# Substitutions in a nanobody against a seahorse CARD protein

The starting design is a nanobody modelled against a CARD domain-containing protein from Hippocampus comes, possibly a single domain of it. All structures and outcomes here are computed, and none has been tested by experiment.

Target: LLDEELRRVSTDFAERVSAEVTNQLLSDLLGASLNEGERDAIIQGHVIQTHRARALIDTVRKKGPEASRIMIFHLERRDSTLHGHLGLPRIPTPQAAKIPQALKQETSLN

Starting nanobody: DVQLVESGGGLVQPGGSLRLSCAASESTFSLYSMAWYRQGPGEQRELVAVITGGGTANYADSVKGRFTISRDNAKNMVYLLMSNLRPEDTAVYYCNRGIYSPWGQGTQVTVSS

Structure prediction before any mutation:
């Protein structure tokens, strides 16, 4: 499952992810995979970037497969190089279960 | 396990071009990014280019503007078009699905100066 994928890559993620991407992910996941208290704990509780990145991925994976799915989706968008380097799968847009909304509209016009 | 076969390497003069190919045997090929890495003599393997399942490409700074990665999901193929080659591009080139997958034998590219 996807939380197991995050566990598998967590050390390499933490060592390779940039501070900028970590901050982008914290913002992306707020209200989805993380609440404000969790985000603040990650930022305020960890001075060293590698420790902060580790806290982020550990907090998300421990919240389960759905939270993890959302993080993997955003990681591809924010750093597709790292996402690919870690061998993570592509995640479809969360709002469209099977078909993106734009694609649905085009097929309807046929 | 994914099996990956690289091909298309060879000897070229500086300024020349080559197209590398990577054949994959995985049925879920389109779910994963594919990447080209290279390893020069006595060097560590380094990431050259990556292409997402959706077709978005990213490149190492040393090859931007000269190399183009592409994929054909229907054929399970990844390509690296290398243009304006330089002697420092001499390396064994590998394709892979990421650092946790087994490495193939690679394909040698030699740029003579």

Numbering runs sequentially along each chain and follows no antibody scheme. In the binder's CDR1, Leu31 makes a backbone-to-backbone hydrogen bond with target Arg90, and Tyr32 rests against Leu88 and Pro89 of the same target loop. In CDR2, Val50, Thr52 and Asn58 meet the target's helical Thr81, Glu76 and Ser80, respectively. Framework Tyr37 and CDR3 Ile99 both engage target His85, while CDR3 Tyr100 lies against target Arg8, Val9, Asp12 and Leu86.

Each mutant is made from, and compared with, the best design so far, called the reference.

## 1. Y32L and Y100D

Problem: Binder Tyr32 rests against target Leu88 and Pro89. Binder Tyr100 contacts target Arg8, Val9 and Leu86 and hydrogen-bonds to Asp12. Do Y32L and Y100D improve predicted binding?

Solution: No, it declines sharply, and the mutant has no reliable pose. Two aromatic rings are lost, and a negative charge would sit near target Asp12. Either substitution could be responsible.

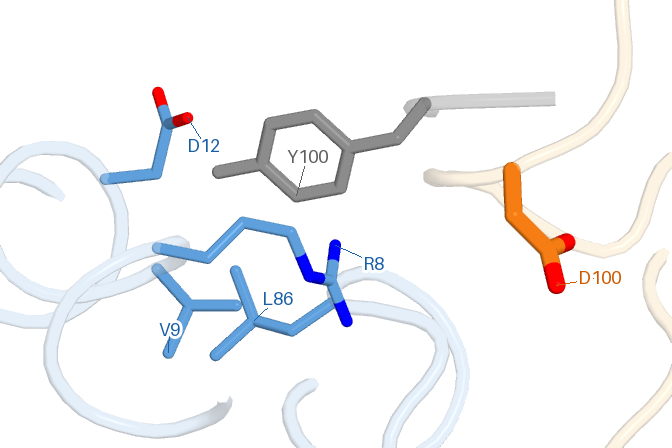
Y100D laid onto the earlier pose near target Arg8, Val9, Asp12 and Leu86, with the old side chain gray, the new one orange and target residues blue. Dashes in these pictures mark polar contacts in a single prediction; the text goes by what most predictions agree on, which may be fewer bonds.

## 2. S30D and L31M

Problem: In the binder's CDR1, Ser30 has no steady target contact, and Leu31 bonds through its backbone to target Arg90. Is predicted binding worse after S30D and L31M?

Solution: No, it is better, and this mutant becomes the reference. Met31 keeps the backbone bond, and Asp30 grazes Arg90. An acid near that positive side chain may help, but the two substitutions cannot be credited separately.

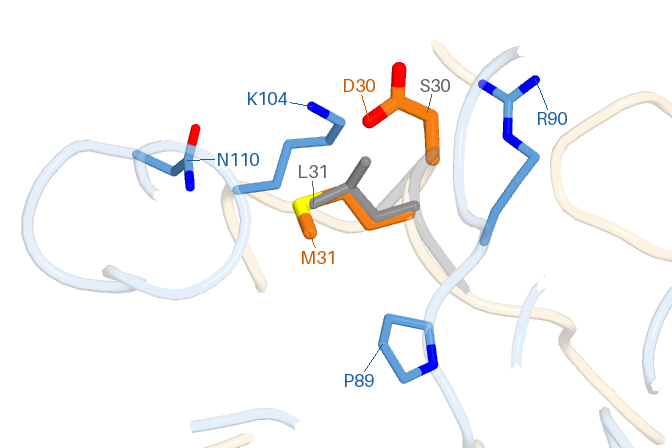
S30D and L31M near target Pro89, Arg90, Lys104 and Asn110, with the old binder laid onto the new pose.

## 3. Y100L

Problem: In the reference, binder Tyr100 lies against target Val9 and Leu86 and hydrogen-bonds to Asp12. Does Y100L make a better predicted binder?

Solution: No, a far worse one, with no dependable placement. Leucine is hydrophobic but lacks the flat ring and the hydroxyl, so hydrophobicity alone seems insufficient here.

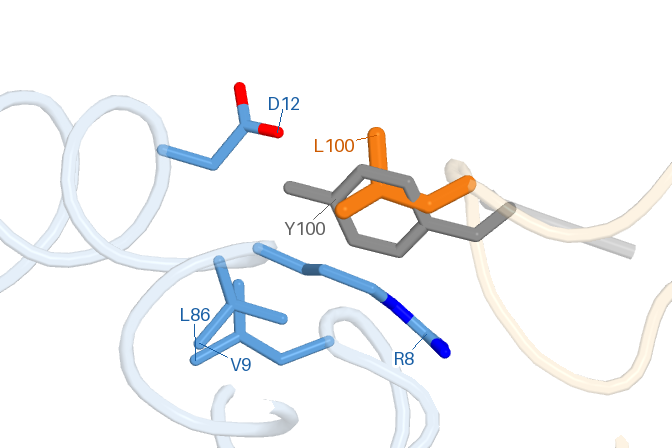
Y100L beside target Arg8, Val9, Asp12 and Leu86.

## 4. G54S and Y100G

Problem: Binder Gly54, in CDR2, brushes target Arg90, while Tyr100 meets target Val9, Asp12 and Leu86. Is the mutant with G54S and Y100G expected to bind better?

Solution: No, much worse, and its pose is uncertain. Glycine removes the whole side chain at 100 and loosens the loop, which could suffice. The effect of G54S is unresolved.

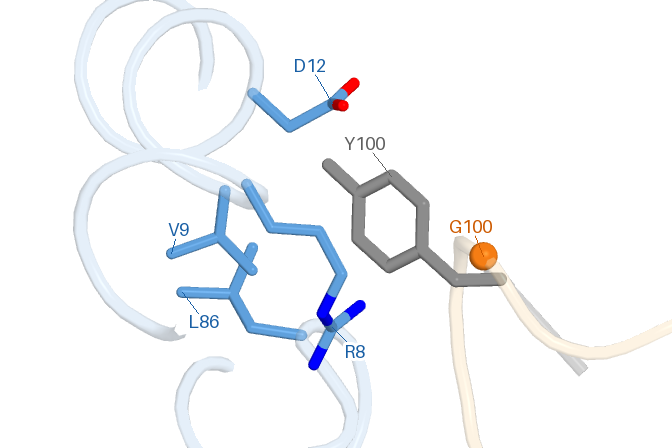
Y100G beside target Arg8, Val9, Asp12 and Leu86.

## 5. Y100R

Problem: Binder Tyr100 hydrogen-bonds to the target's acidic Asp12, beside Val9 and Leu86. Does Y100R worsen predicted binding?

Solution: Yes, greatly, and no trustworthy complex emerges. Arginine could pair with Asp12, but its flexible, charged side chain probably substitutes poorly for a ring against Val9 and Leu86.

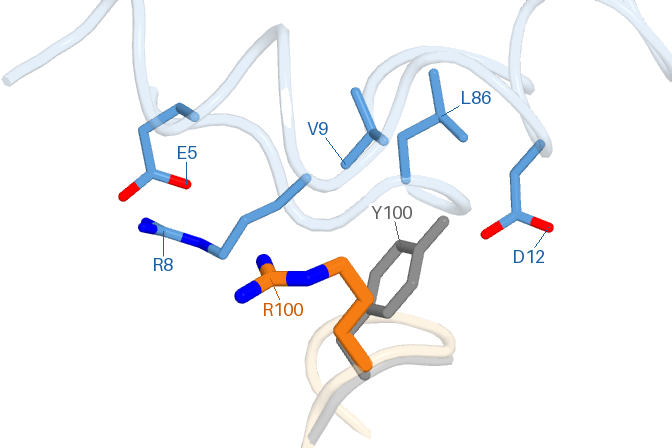
Y100R beside target Glu5, Arg8, Val9, Asp12 and Leu86.

## 6. Y32I

Problem: Binder Tyr32 lies along target Leu88 and Pro89. Does Y32I make a better predicted binder?

Solution: No, a far worse one that cannot be placed with confidence. Aromatic rings stack well against proline, and the shorter, branched isoleucine probably cannot reproduce that fit.

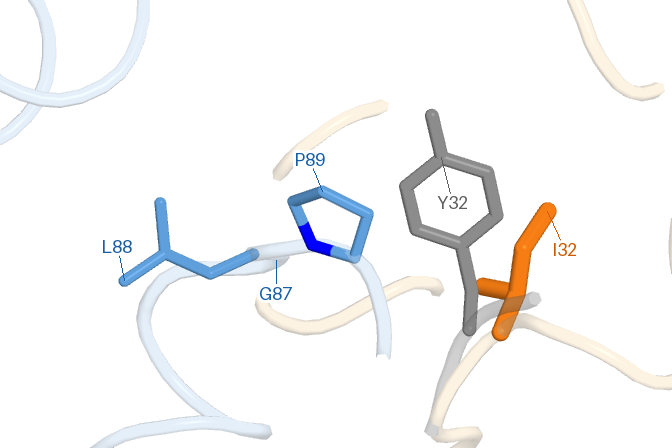
Y32I laid onto the earlier pose near target Gly87, Leu88 and Pro89.

## 7. V50S and N58S

Problem: In the binder's CDR2, Val50 rests against target Thr81, and Asn58 hydrogen-bonds to target Ser80. Does modelled binding improve with V50S and N58S?

Solution: No, it declines. Both serines only skim Thr81, and the bond to Ser80 disappears. Binder Asp30 gains a salt bridge and a backbone hydrogen bond with target Arg90, but these apparently cannot offset shortening both side chains.

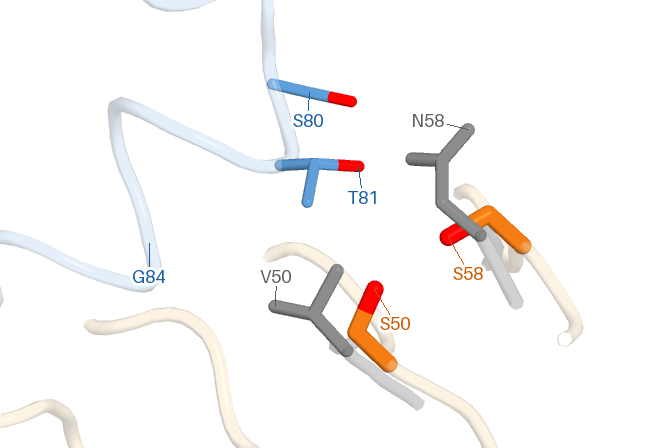
V50S and N58S near target Ser80, Thr81 and Gly84.

## 8. T52Y

Problem: Binder Thr52, in CDR2, lightly touches target Glu76 and Ser80. Is the binder predicted to be worse after T52Y?

Solution: Yes, far worse, with no settled pose. There may be too little room for a large ring against this helix.

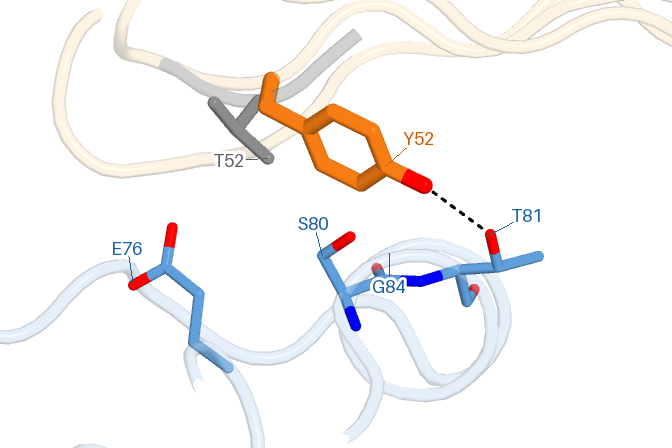
T52Y near target Glu76, Ser80, Thr81 and Gly84.

## 9. D30L and G98A

Problem: Binder Asp30 grazes target Arg90, and Gly98 in CDR3 skims target Gly84, His85 and Gly87. Do D30L and G98A make a better predicted binder?

Solution: No, a much worse one, without a reliable pose. Even a methyl group at 98 might crowd the target backbone, though losing the acid near Arg90 could also contribute.

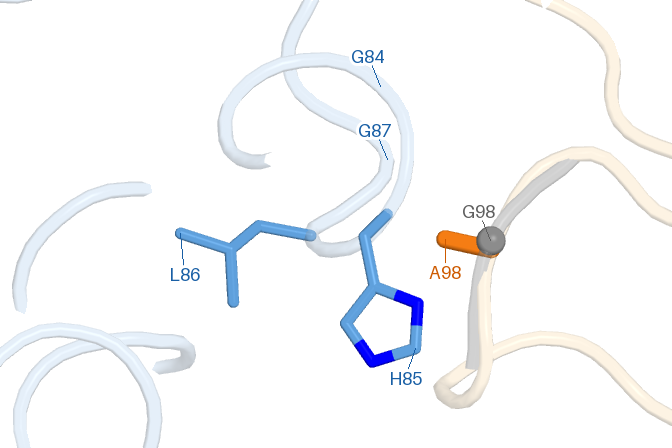
G98A laid onto the earlier pose near target Gly84, His85, Leu86 and Gly87.

## 10. N58D

Problem: Binder Asn58 hydrogen-bonds to target Ser80. Compared with the reference, does N58D improve predicted binding?

Solution: No, it falls steeply, and the placement becomes uncertain. Aspartate is similar in size, so the likely cause is the loss of the amide's hydrogen-bond donor or the cost of partly burying a charge.

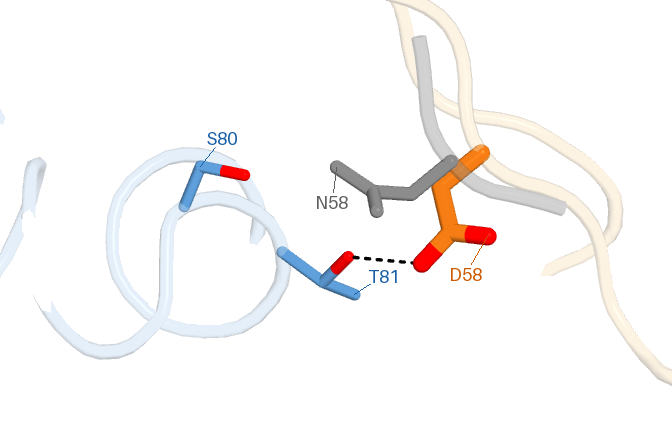
N58D beside target Ser80 and Thr81.

## 11. V50I

Problem: Binder Val50 sits against target Thr81. Is predicted binding worse after V50I?

Solution: No, it is better, and V50I joins the reference. Ile50 contacts both Thr81 and Gly84, and binder Asn58 gains a hydrogen bond to Thr81. The extra carbon probably fills space over the target's glycine, which has no side chain.

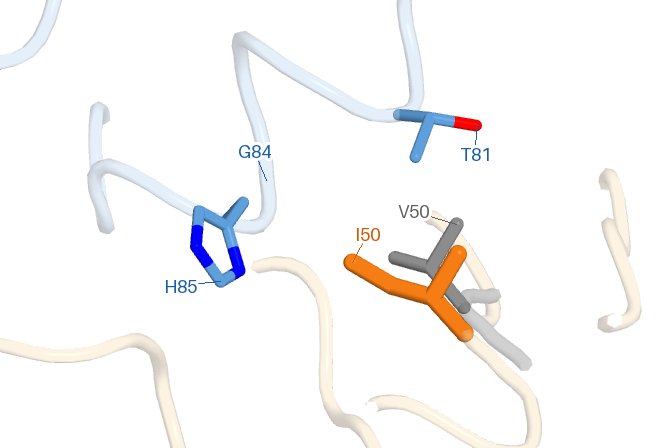
V50I near target Thr81, Gly84 and His85.

## 12. G53T

Problem: Binder Gly53, in CDR2, makes only slight contact with target Arg90. Does G53T make a better predicted binder?

Solution: Yes, it does, and G53T is carried forward. Thr53 hydrogen-bonds to Arg90 and nestles against it, as suits a small side chain with both a hydroxyl and a methyl. This seems to outweigh the packing lost between binder Ser33 and target Gly84, and between binder Tyr100 and target Asp12.

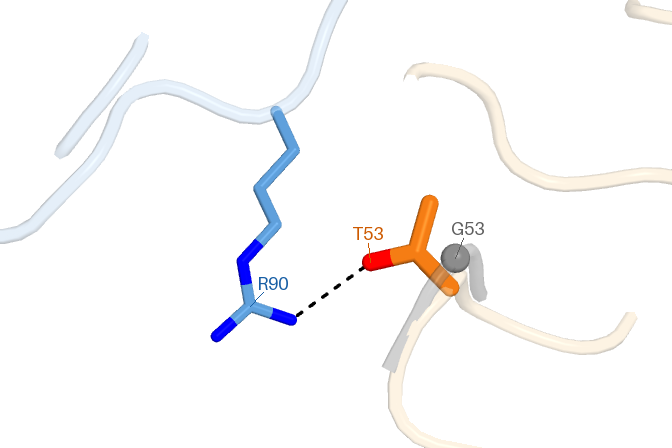
G53T beside target Arg90.

## 13. T28S

Problem: Binder Thr28, in CDR1, has no lasting contact with the target. Does T28S improve computed binding?

Solution: No, it is on a par, and the reference stays. Ser28 makes no steady contact either, so the missing methyl probably matters little.

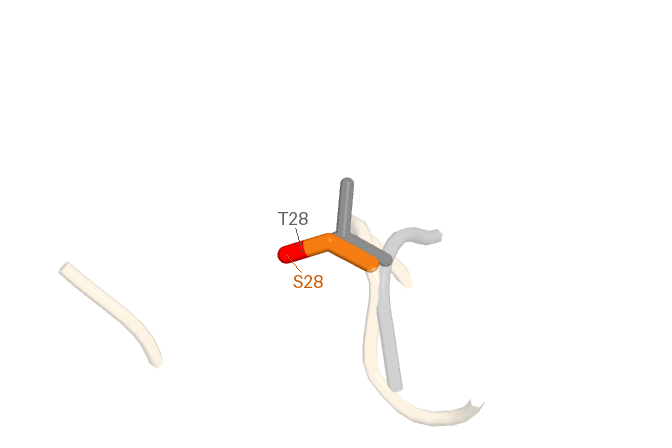
T28S, with no target residue close enough to be drawn.

## 14. G98W and Y100T

Problem: Binder Gly98 skims target Gly84, His85 and Gly87. Tyr100 now lies against target Arg8, Val9 and Leu86, still bonded to Asp12. Is predicted binding worse after G98W and Y100T?

Solution: Yes, far worse, with no credible pose. Tryptophan probably crowds position 98, while threonine offers a hydroxyl without tyrosine's reach or ring. Either could explain the result.

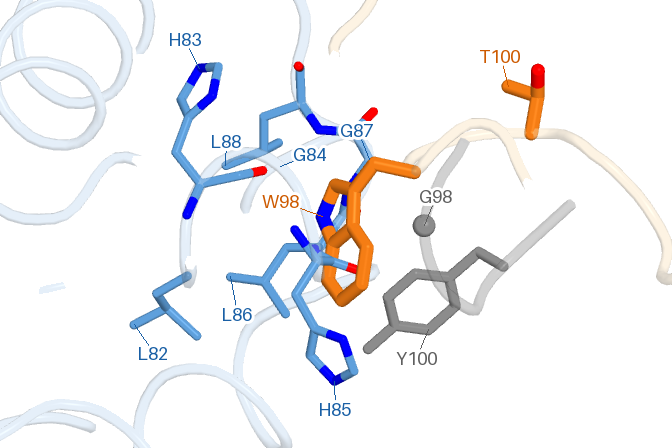
G98W and Y100T laid onto the earlier pose near target residues Leu82 through Leu88.

## 15. T28S and Y100R

Problem: Binder Thr28 has no steady target contact, while Tyr100 meets target Arg8, Val9, Asp12 and Leu86. Do T28S and Y100R make a better predicted binder?

Solution: No, a far worse one. Arg100 forms a salt bridge with Asp12, hydrogen-bonds to the Arg8 backbone and lies against Arg8 and Val9. However, it loses Leu86, and binder Asn58 loses its bond to target Ser80. Ser28 remains out of contact. Since T28S alone changes little, arginine is the likely cause, suggesting that a salt bridge cannot replace the ring's fit.

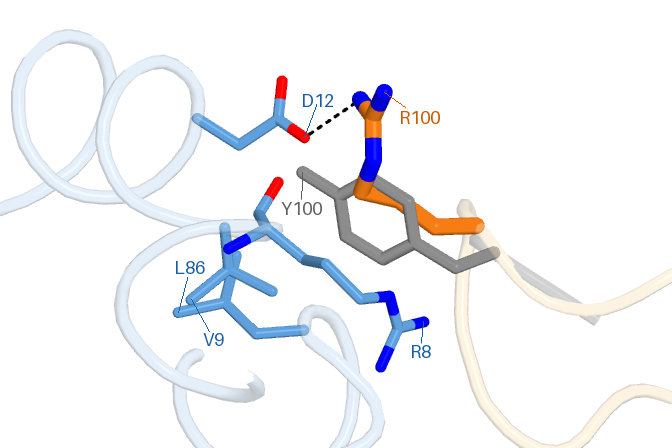
Y100R beside target Arg8, Val9, Asp12 and Leu86.

## 16. M31T

Problem: Binder Met31 makes a backbone-to-backbone hydrogen bond with target Arg90. Does the M31T mutant have improved predicted binding?

Solution: No, it declines. Thr31 keeps that bond and adds contact with target Pro89, so the contacts do not explain the loss.

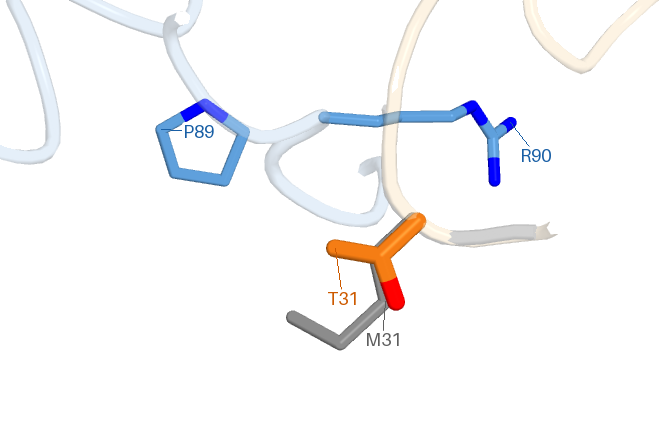
M31T beside target Pro89 and Arg90.

## 17. N58L and Y100F

Problem: Binder Asn58 hydrogen-bonds to target Ser80 and Thr81, and binder Tyr100 to target Asp12. Is predicted binding worse after N58L and Y100F?

Solution: Yes, it is worse, though the complex holds together. Leu58 rests against Ser80 and Thr81, Phe100 against Arg8, Val9, Asp12 and Leu86, and binder Ile50 gains contact with target His85. Both new side chains preserve packing but give up hydrogen bonds, which probably explains the decline. Their separate shares are unknown.

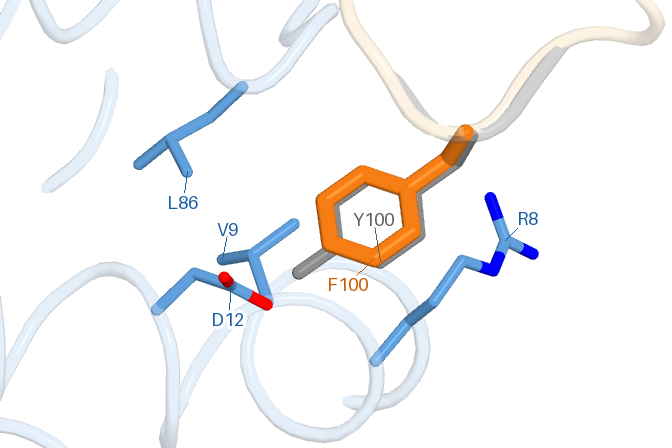
Y100F beside target Arg8, Val9, Asp12 and Leu86.

## The best design and what the target favors

The best design is mutant 12, carrying S30D, L31M, V50I and G53T. It is predicted to bind far better than the start, with moderate confidence in its interface.

Final nanobody: DVQLVESGGGLVQPGGSLRLSCAASESTFDMYSMAWYRQGPGEQRELVAIITTGGTANYADSVKGRFTISRDNAKNMVYLLMSNLRPEDTAVYYCNRGIYSPWGQGTQVTVSS

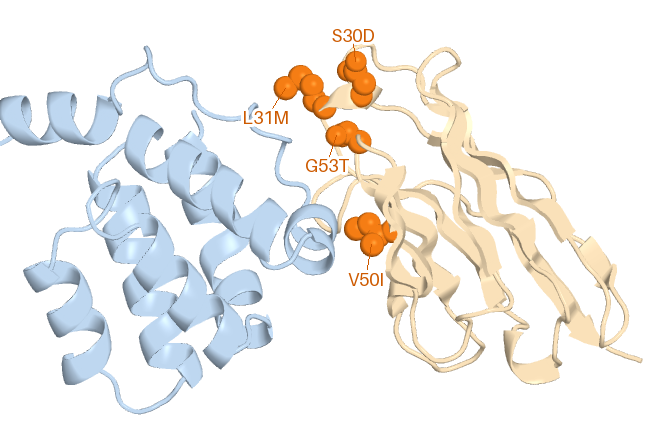
The final complex, with the target pale blue, the binder pale orange and side chains that differ from the start as orange spheres.

The predictions favor tyrosine at two binder positions. Tyr100 sets a ring against target Arg8, Val9 and Leu86 while hydrogen-bonding to Asp12, and Tyr32 covers target Gly87 to Pro89. Binder Tyr37 and Ile99 hold target His85 between these sites, though neither is varied here.

Along the target helix, the predictions favor hydrophobic isoleucine at binder position 50, over Thr81 and Gly84, and a neutral amide at 58, bonding to Ser80 and Thr81. Around target Arg90, they favor a small hydroxyl-bearing threonine at binder position 53, together with the pair Asp30 and Met31.

They disfavor nonaromatic replacements at binder positions 32 and 100, an acid at 58, a bulky ring at 52 and threonine at 31. Enlarging Gly98 also looks risky, although it is only tried alongside other substitutions. Overall, the predictions favor small additions that fill space or add a hydrogen bond while leaving both tyrosines in place.